# Mutations in a nanobody designed against an AP2-like integrase domain

Target, an AP2-like integrase N-terminal domain-containing protein from Eubacteriales (possibly one domain of it): MVYKDSKNGKYRGCFSAGGKRVKLKYWNTPEEAFTEYKTVKEKIIKEYAERYRGQIDEKVYNAMMEWEIEITD

Starting nanobody (VHH): QVQLVESGGGLVQAGGSLRLSCAASGITDSIDFMGWYRQAPGKERELVAGIFVYIDLTYYADSVKGRFTISRDNAKNTVYLQMNSLKPEDTAVYYCAARAEDSDGDFYWGQGTQVTVSS

Modelled complex:
């Protein structure tokens, strides 16, 4: 998810992965921060889809491999 | 020993609501997935809703989107399924499932709870 930092007024993506908080680069616009967030998050989703392959049904696996992160408020 | 205990199933009229709960105990490793599967007679078991914890992703089957909501109590290994606008097609045994990081890829399963939606 993209957040505005109250101290510097810039934007970055933040999310949890592997039990750790991941903080992405600062950007001047929320759109730029979202672009990085989407790219990184979709890559991670695909990596985890492969970890679950054979344990989740094929429909769920395909949905994760095709997942598109949407900008939502 | 890991145990998953479901509750909240029952008989409800079409259009009604139910809330399922699943409490996990005996887990010594981190859980990386918790979810709800269902199986109707003569059909394959399907994932209805799931939380992929390590990537913060929530999945819903298309047939339940907008009607069902999965949630998790972060302080406990408990997952809920709020089922609204129930249809006769939702009639099934609902199973809680969880995967621990060190489970060698295997899921832990609850005993199941019957949900019956009458028209």
């Amino acid at each position: 998810m993209v957040y505005k930092d109250s101290k510097n007024g810039k934007y970055r993506g933040c999310f949890s992965a592997g039990g750790k908080r991941v903080k992405l680069k600062y950007w001047n616009t929320p759109e730029e921060a979202f672009t990085e967030y989407k790219t990184v998050k979709e890559k991670i989703i695909k990596e985890y889809a492969e970890r679950y392959r054979g344990q989740i049904d094929e429909k769920v696996y395909n949905a994760m491999m095709e997942w598109e992160i949407e900008i939502t408020d | 020993q890991v145990q998953l205990v479901e509750s909240g199933g029952g008989l409800v009229q079409a259009g009604g609501s139910l809330r399922l709960s699943c409490a996990a105990s005996g887990i010594t490793d981190s859980i990386d997935f918790m979810g709800w599967y269902r199986q109707a007679p003569g059909k394959e078991r399907e994932l209805v809703a799931g939380i992929f914890v390590y990537i913060d992703l929530t999945y819903y089957a298309d047939s339940v989107k907008g009607r069902f909501t999965i949630s998790r109590d972060n302080a406990k290994n408990t997952v809920y399924l709020q089922m609204n606008s129930l249809k006769p097609e939702d009639t099934a045994v609902y199973y809680c499932a969880a995967r621990a990081e060190d489970s060698d890829g295997d899921f832990y399963w609850g005993q199941g709870t019957q949900v019956t939606v009458s028209s």

The site comprised a helical surface of the target, including K41, I45, Y48, R51, Y52, V60 and M64, bordered by the segment from F15 to R21, the G54–D57 loop and W67. Numbering is sequential along each chain, with no antibody scheme, and residues belong to the nanobody unless marked as the target's.

All structures, and all gains or losses in binding, were computed rather than measured. Each mutant was built on and compared with the current lead, initially the starting design.

## L57R/R99T

L57R/R99T was predicted to bind far worse. L57 in CDR2 had rested against target I45, M64 and W67, while R99 in CDR3 lay on target Y52 and hydrogen-bonded to target Q55. The mutant could not be placed reliably, but a charge in leucine's hydrophobic patch was a plausible liability.

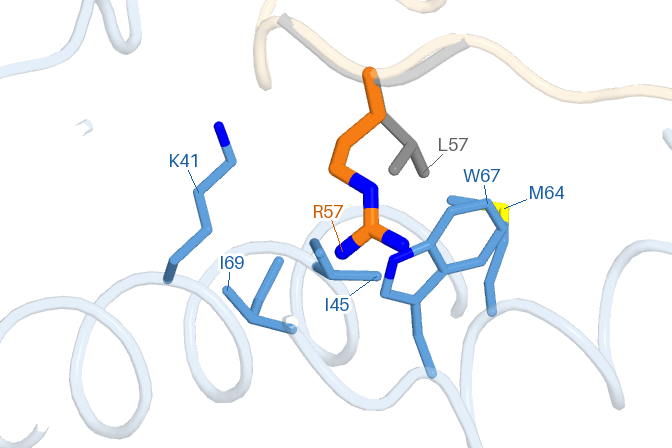
L57R overlaid on the earlier pose, with the old side chain gray, the new one orange and target residues, including I45, M64 and W67, blue. In every panel, a dashed line is a polar contact in that particular model; the text follows the consensus of the predictions, so the two can differ.

## F52L/D56N

The CDR2 pair F52L/D56N was predicted to be strongly deleterious. F52 had packed against target Y52 and M64, whereas D56 only grazed target S16 and K41. No dependable complex emerged, so the loss of the aromatic ring and of the negative charge both remained possible causes.

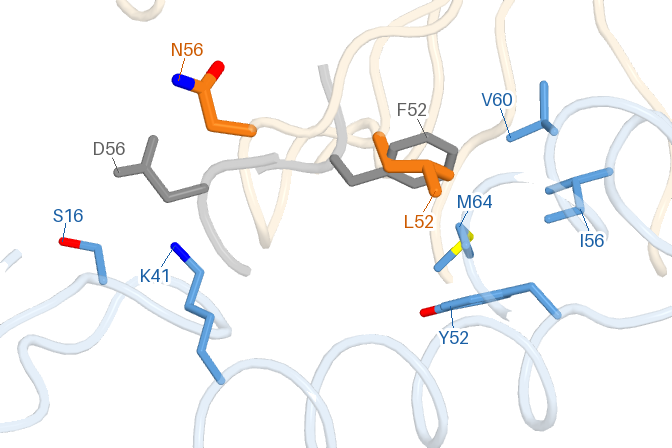
F52L and D56N with target S16, K41, Y52 and M64.

## Y54R/R99E

Y54R/R99E was predicted to bind worse. Y54 in CDR2 had made a backbone hydrogen bond with target G18 and lain against target G18 and Y48. Exchanging its ring for a flexible cation may have cost packing, as may shortening residue 99 and reversing its charge, but the mutant's pose was uncertain.

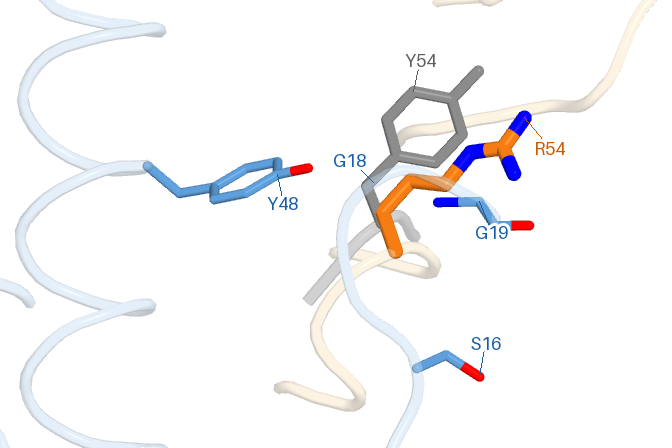
Y54R with target G18, G19 and Y48.

## F33Y/T58D

A deleterious effect was predicted for F33Y/T58D. F33 in CDR1 had contacted target Y52, and T58 in CDR2 only brushed target W67. Both mutations added polarity near aromatic target residues, although without a reliable pose the cause stayed unresolved.

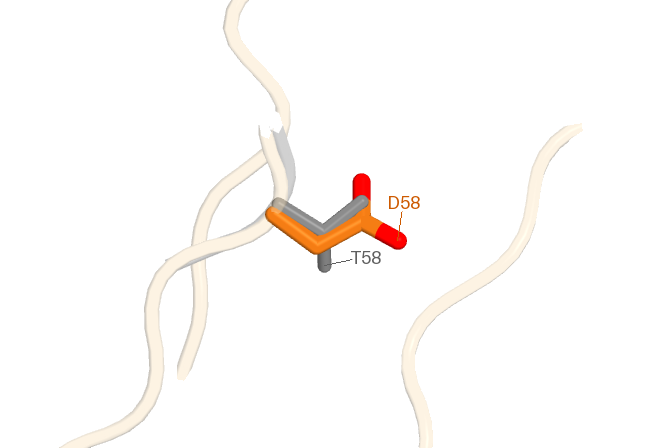
T58D, with no target residue close enough to be drawn.

## R99L/S103P

R99L/S103P, both in CDR3, was predicted to be neutral. L99 kept the contact with target Y52 and replaced arginine's hydrogen bond to target Q55 with packing. P103 added a backbone hydrogen bond to target Q55, where serine had made no stable contact. F52 reached target V60, but D32 in CDR1 lost its backbone bond to target Y52. The changes apparently balanced, and the starting design remained the current lead.

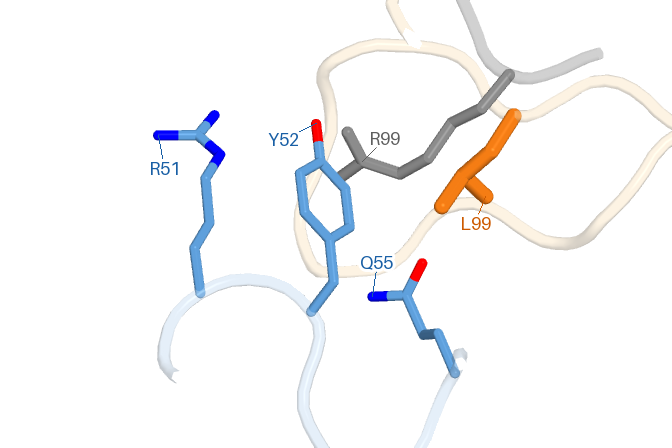
R99L with target R51, Y52 and Q55.

## T58W/F107H

T58W/F107H was predicted to bind better and became the current lead. The mutated residues' own contacts did not explain the gain: W58 still only brushed target W67, and H107 in CDR3 touched target Q55 more lightly than phenylalanine had. Elsewhere, F52 shifted from target Y52 toward target Y48 and V60, R99 hydrogen-bonded to target Y48, and D32 lost its hydrogen bonds to target Y52. The benefit may have come from this resettling of the interface.

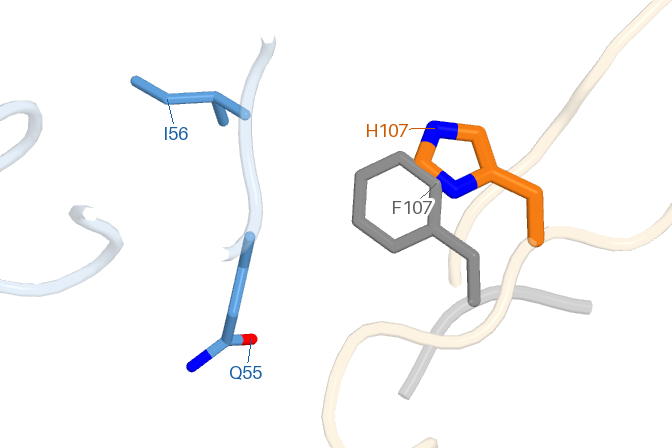
F107H with target Q55 and I56.

## R99F/D102G

The CDR3 pair R99F/D102G was predicted to be beneficial and was carried forward in the current lead. F99 gave up arginine's hydrogen bond to target Y48 and packed against target Y52, Q55 and I56. G102 formed a backbone hydrogen bond to target Q55, where aspartate had made no lasting contact. D32 and F52 re-engaged target Y52, with F52 leaving target Y48. The ring probably supplied a broad nonpolar surface while glycine let the loop approach, though their contributions were not separated.

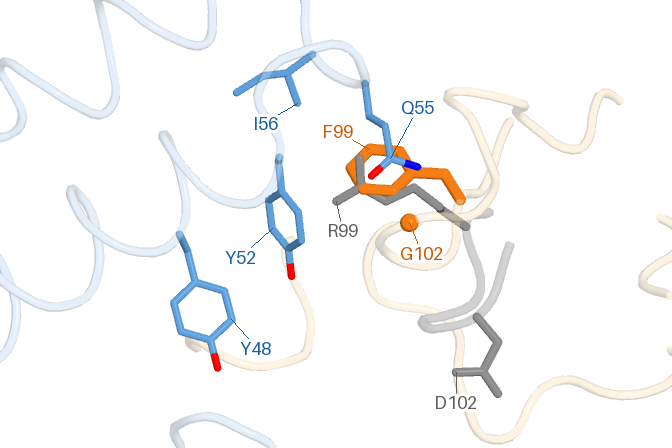
R99F and D102G with target Y48, Y52, Q55 and I56.

## D56E/G105A

D56E/G105A was predicted to be neutral and was not retained. In the current lead, D56 hydrogen-bonded to the backbone of target S16 and, through its own backbone, to target K41. The longer E56 kept these bonds, engaged target S16 further and formed a salt bridge with target R21. Residue 105 in CDR3 stayed marginal, and Y54 lost its packing on target G19. The added polar contacts brought no net gain, perhaps because they had to compete with water.

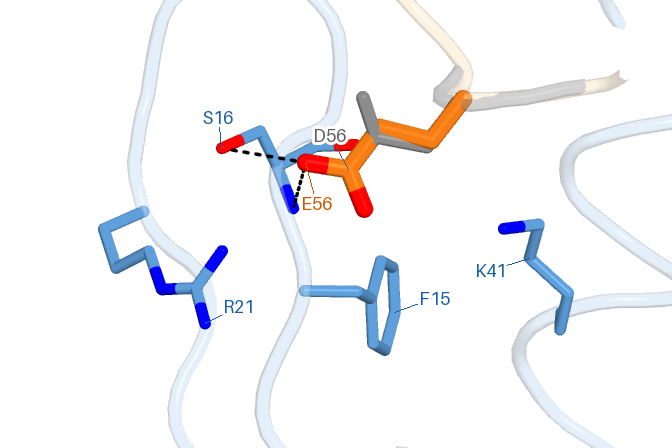
D56E with target S16, R21 and K41.

## F99L/G102D

F99L/G102D was predicted to bind worse. L99 contacted target Y52 but no longer reached target Q55 or I56. The backbone bonds from residue 102 and A100 to target Q55 disappeared, and Y59 in CDR2 left target A63. Despite small gains at D32 and Y54, the result supported the value of F99 and G102 as a pair.

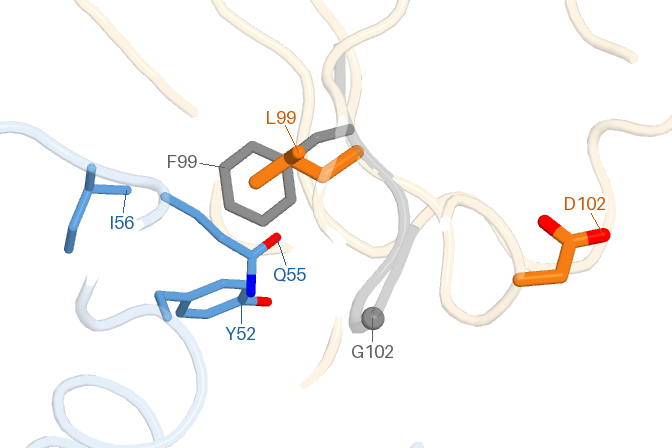
F99L and G102D with target Y52, Q55 and I56.

## L57M/G102Y

A large drop in binding was predicted for L57M/G102Y, which yielded no trustworthy pose. Methionine was still hydrophobic but might have fitted target I45, M64 and W67 less well than branched leucine. Alternatively, tyrosine might have disturbed the backbone approach of residue 102 to target Q55.

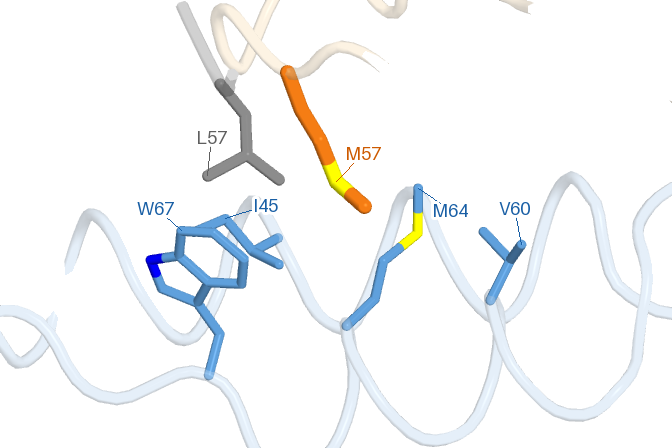
L57M with target I45, V60, M64 and W67.

## D32P/Y54I

D32P/Y54I was predicted to be strongly deleterious. P32 still lay against target Y52 but lost aspartate's hydrogen bond to it. I54 kept the backbone bond with target G18, while exchanging contact with target G19 for target Y48. A100 lost its bond to target Q55. New hydrogen bonds from framework Y37 to target D57 and from E101 in CDR3 to target Y52 evidently did not compensate.

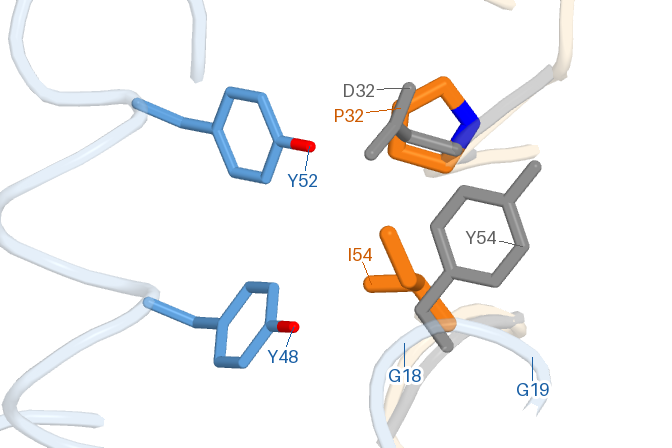
D32P and Y54I with target G18, G19, Y48 and Y52.

## E101D/G102R

E101D/G102R was predicted to bind much worse. E101 had packed against target R51 and Y52 and formed a salt bridge with that arginine. D101 kept the charge but made no stable contact, possibly because it was too short. R102 lost the backbone bond to target Q55 and only skimmed target Y52. D32 and F52 also lost packing on target Y52, as F52 and Y54 picked up target Y48.

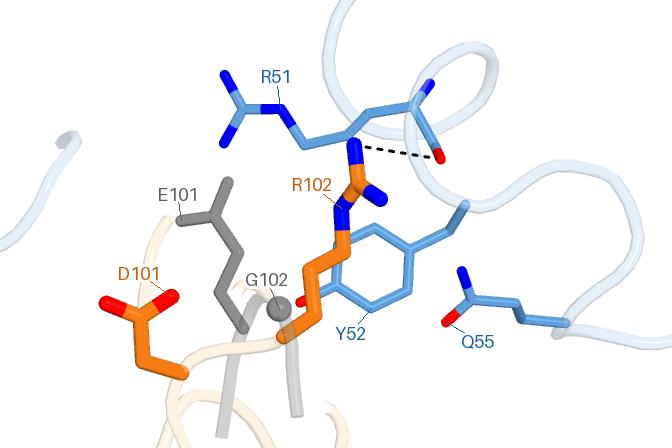
E101D and G102R with target R51, Y52 and Q55, the old binder overlaid on the new pose.

## Y59F/D106G

For Y59F/D106G, binding was predicted to be far worse, and no reliable pose was found. Y59 had packed against target V60 and A63, and D106 in CDR3 lay just within reach of target Q55. Since phenylalanine preserved the ring, these contacts did not explain so large a loss.

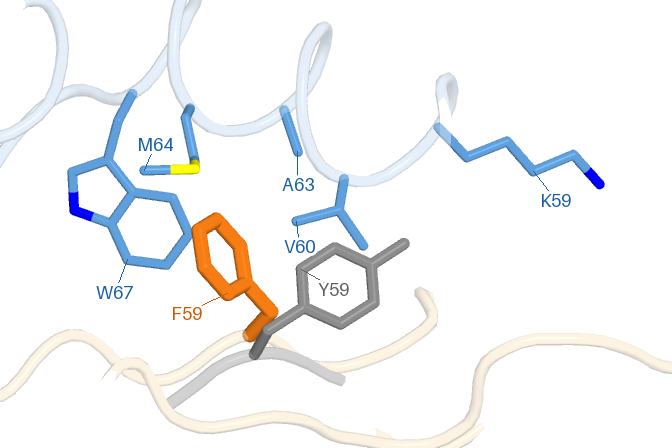
Y59F with target K59, V60, A63 and M64.

## Y54W/D106T

Y54W/D106T was predicted to be highly deleterious. W54 kept the backbone bond with target G18, added one with target A17, and packed on target Y48 instead of target G19. T106 lost aspartate's faint contact with target Q55. Meanwhile, F52 moved from target Y52 to target Y48, and F99 lost target Q55 and I56. These losses in aromatic packing probably outweighed the local gain.

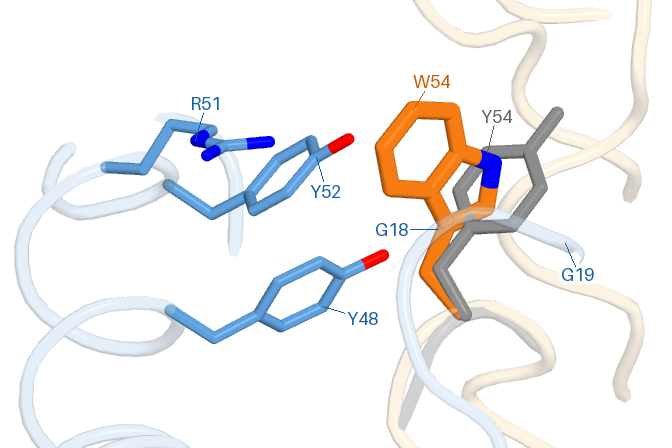
Y54W with target G18, G19, Y48 and Y52.

## D56L/G102S

D56L/G102S was predicted to bind far worse and could not be positioned with confidence. Leucine had no polar side chain to reproduce the bond from D56 to the backbone of target S16. Even a small serine could have restricted the backbone conformation that brought G102 to target Q55.

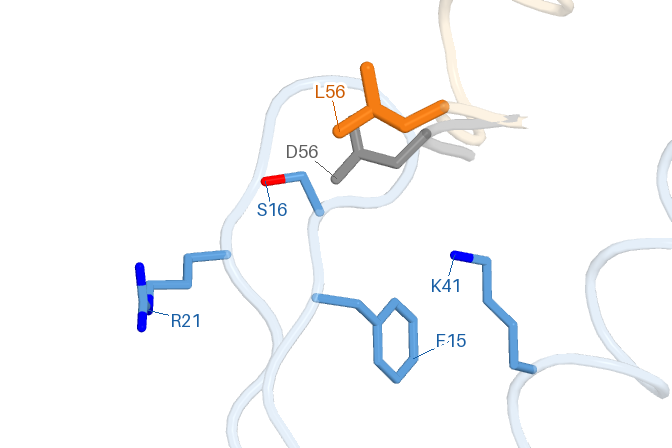
D56L with target S16, R21 and K41.

## Y54L/I55Y

A strongly deleterious effect was predicted for Y54L/I55Y in CDR2. I55 had nestled against target I44, I45 and Y48, with its backbone bonded to target K41. The mutant's pose was unresolved, but tyrosine may have been too bulky there, while L54 removed the ring that had covered target G18 and G19.

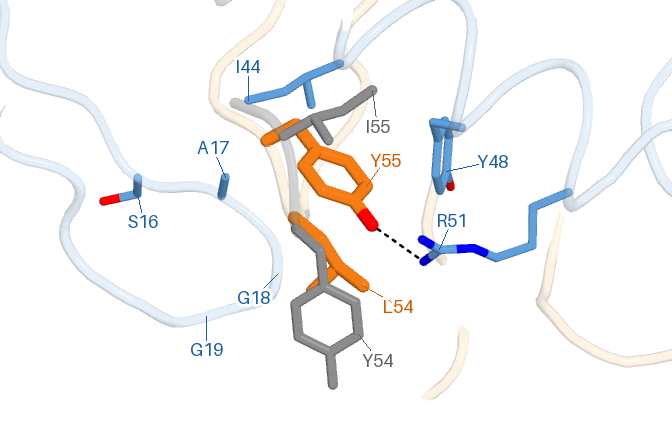
Y54L and I55Y with target G18, G19, I44 and Y48.

## E101W/H107T

E101W/H107T was predicted to bind worse. W101 still packed against target R51 and Y52, but a hydrogen bond to that arginine's backbone replaced the salt bridge. H107, which in the current lead packed on target Q55 and hydrogen-bonded to its backbone, gave way to a threonine that scarcely reached it. Either loss could have accounted for the decline.

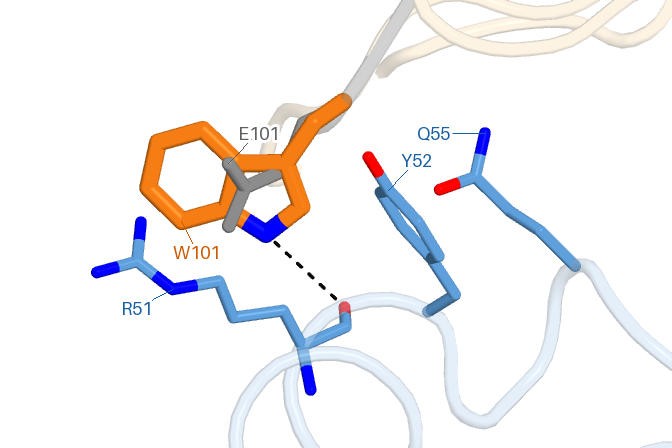
E101W with target R51, Y52 and Q55.

## I55A/G102Q

I55A/G102Q was predicted to bind much worse, with no credible pose. Alanine removed most of the side chain that had met target I44, I45 and Y48. Glutamine may also have hindered the approach of CDR3 to target Q55.

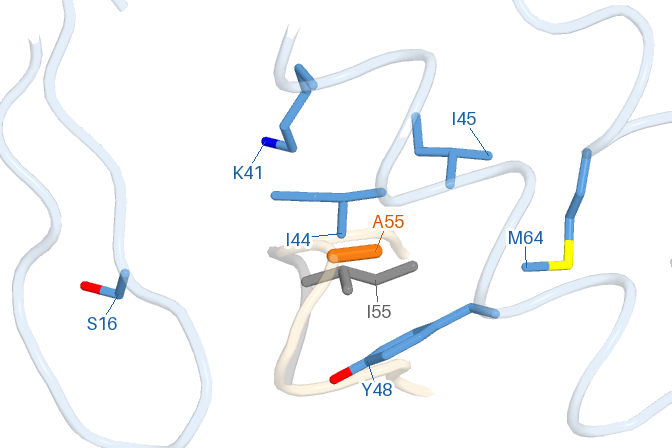
I55A with target K41, I44, I45 and Y48.

## Final design and requirements of the site

The best design overall carried T58W/R99F/D102G/F107H. It was predicted to bind far better than the starting nanobody, with moderate confidence in the modelled interface.

Final sequence: QVQLVESGGGLVQAGGSLRLSCAASGITDSIDFMGWYRQAPGKERELVAGIFVYIDLWYYADSVKGRFTISRDNAKNTVYLQMNSLKPEDTAVYYCAAFAEGSDGDHYWGQGTQVTVSS

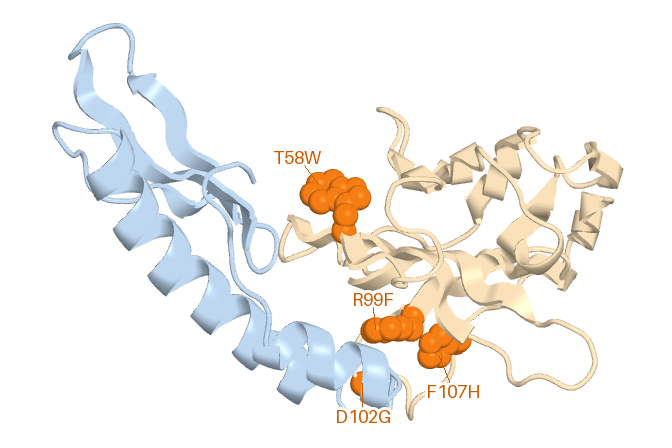
The final complex, with the target pale blue, the nanobody pale orange and side chains that differ from the start as orange spheres.

The predictions favored a hydrophobic CDR2 on the target's helices: branched I55 against target I44, I45 and Y48; L57 against target I45, M64 and W67; and aromatic F52 against target Y52, I56, V60 and M64. Y59 and framework L47 also covered target V60. At the edge, they favored tyrosine at 54 over target G18 and G19, an acid at 56 beside target S16, and D32 hydrogen-bonded to target Y52. W58 belonged to a beneficial pair but had no evident contact role.

In CDR3, the favored arrangement was aromatic F99 against target Y52, Q55 and I56, with E101 long enough to pair with target R51. The backbones of A100 and G102, together with H107, bonded to target Q55.

Because mutations were always paired, these preferences remained inferences. The predictions argued against replacing G102 or Y54, resizing I55, placing a charge at 57, shortening E101, or accepting new hydrogen bonds at the expense of packing around target Y52 and Q55.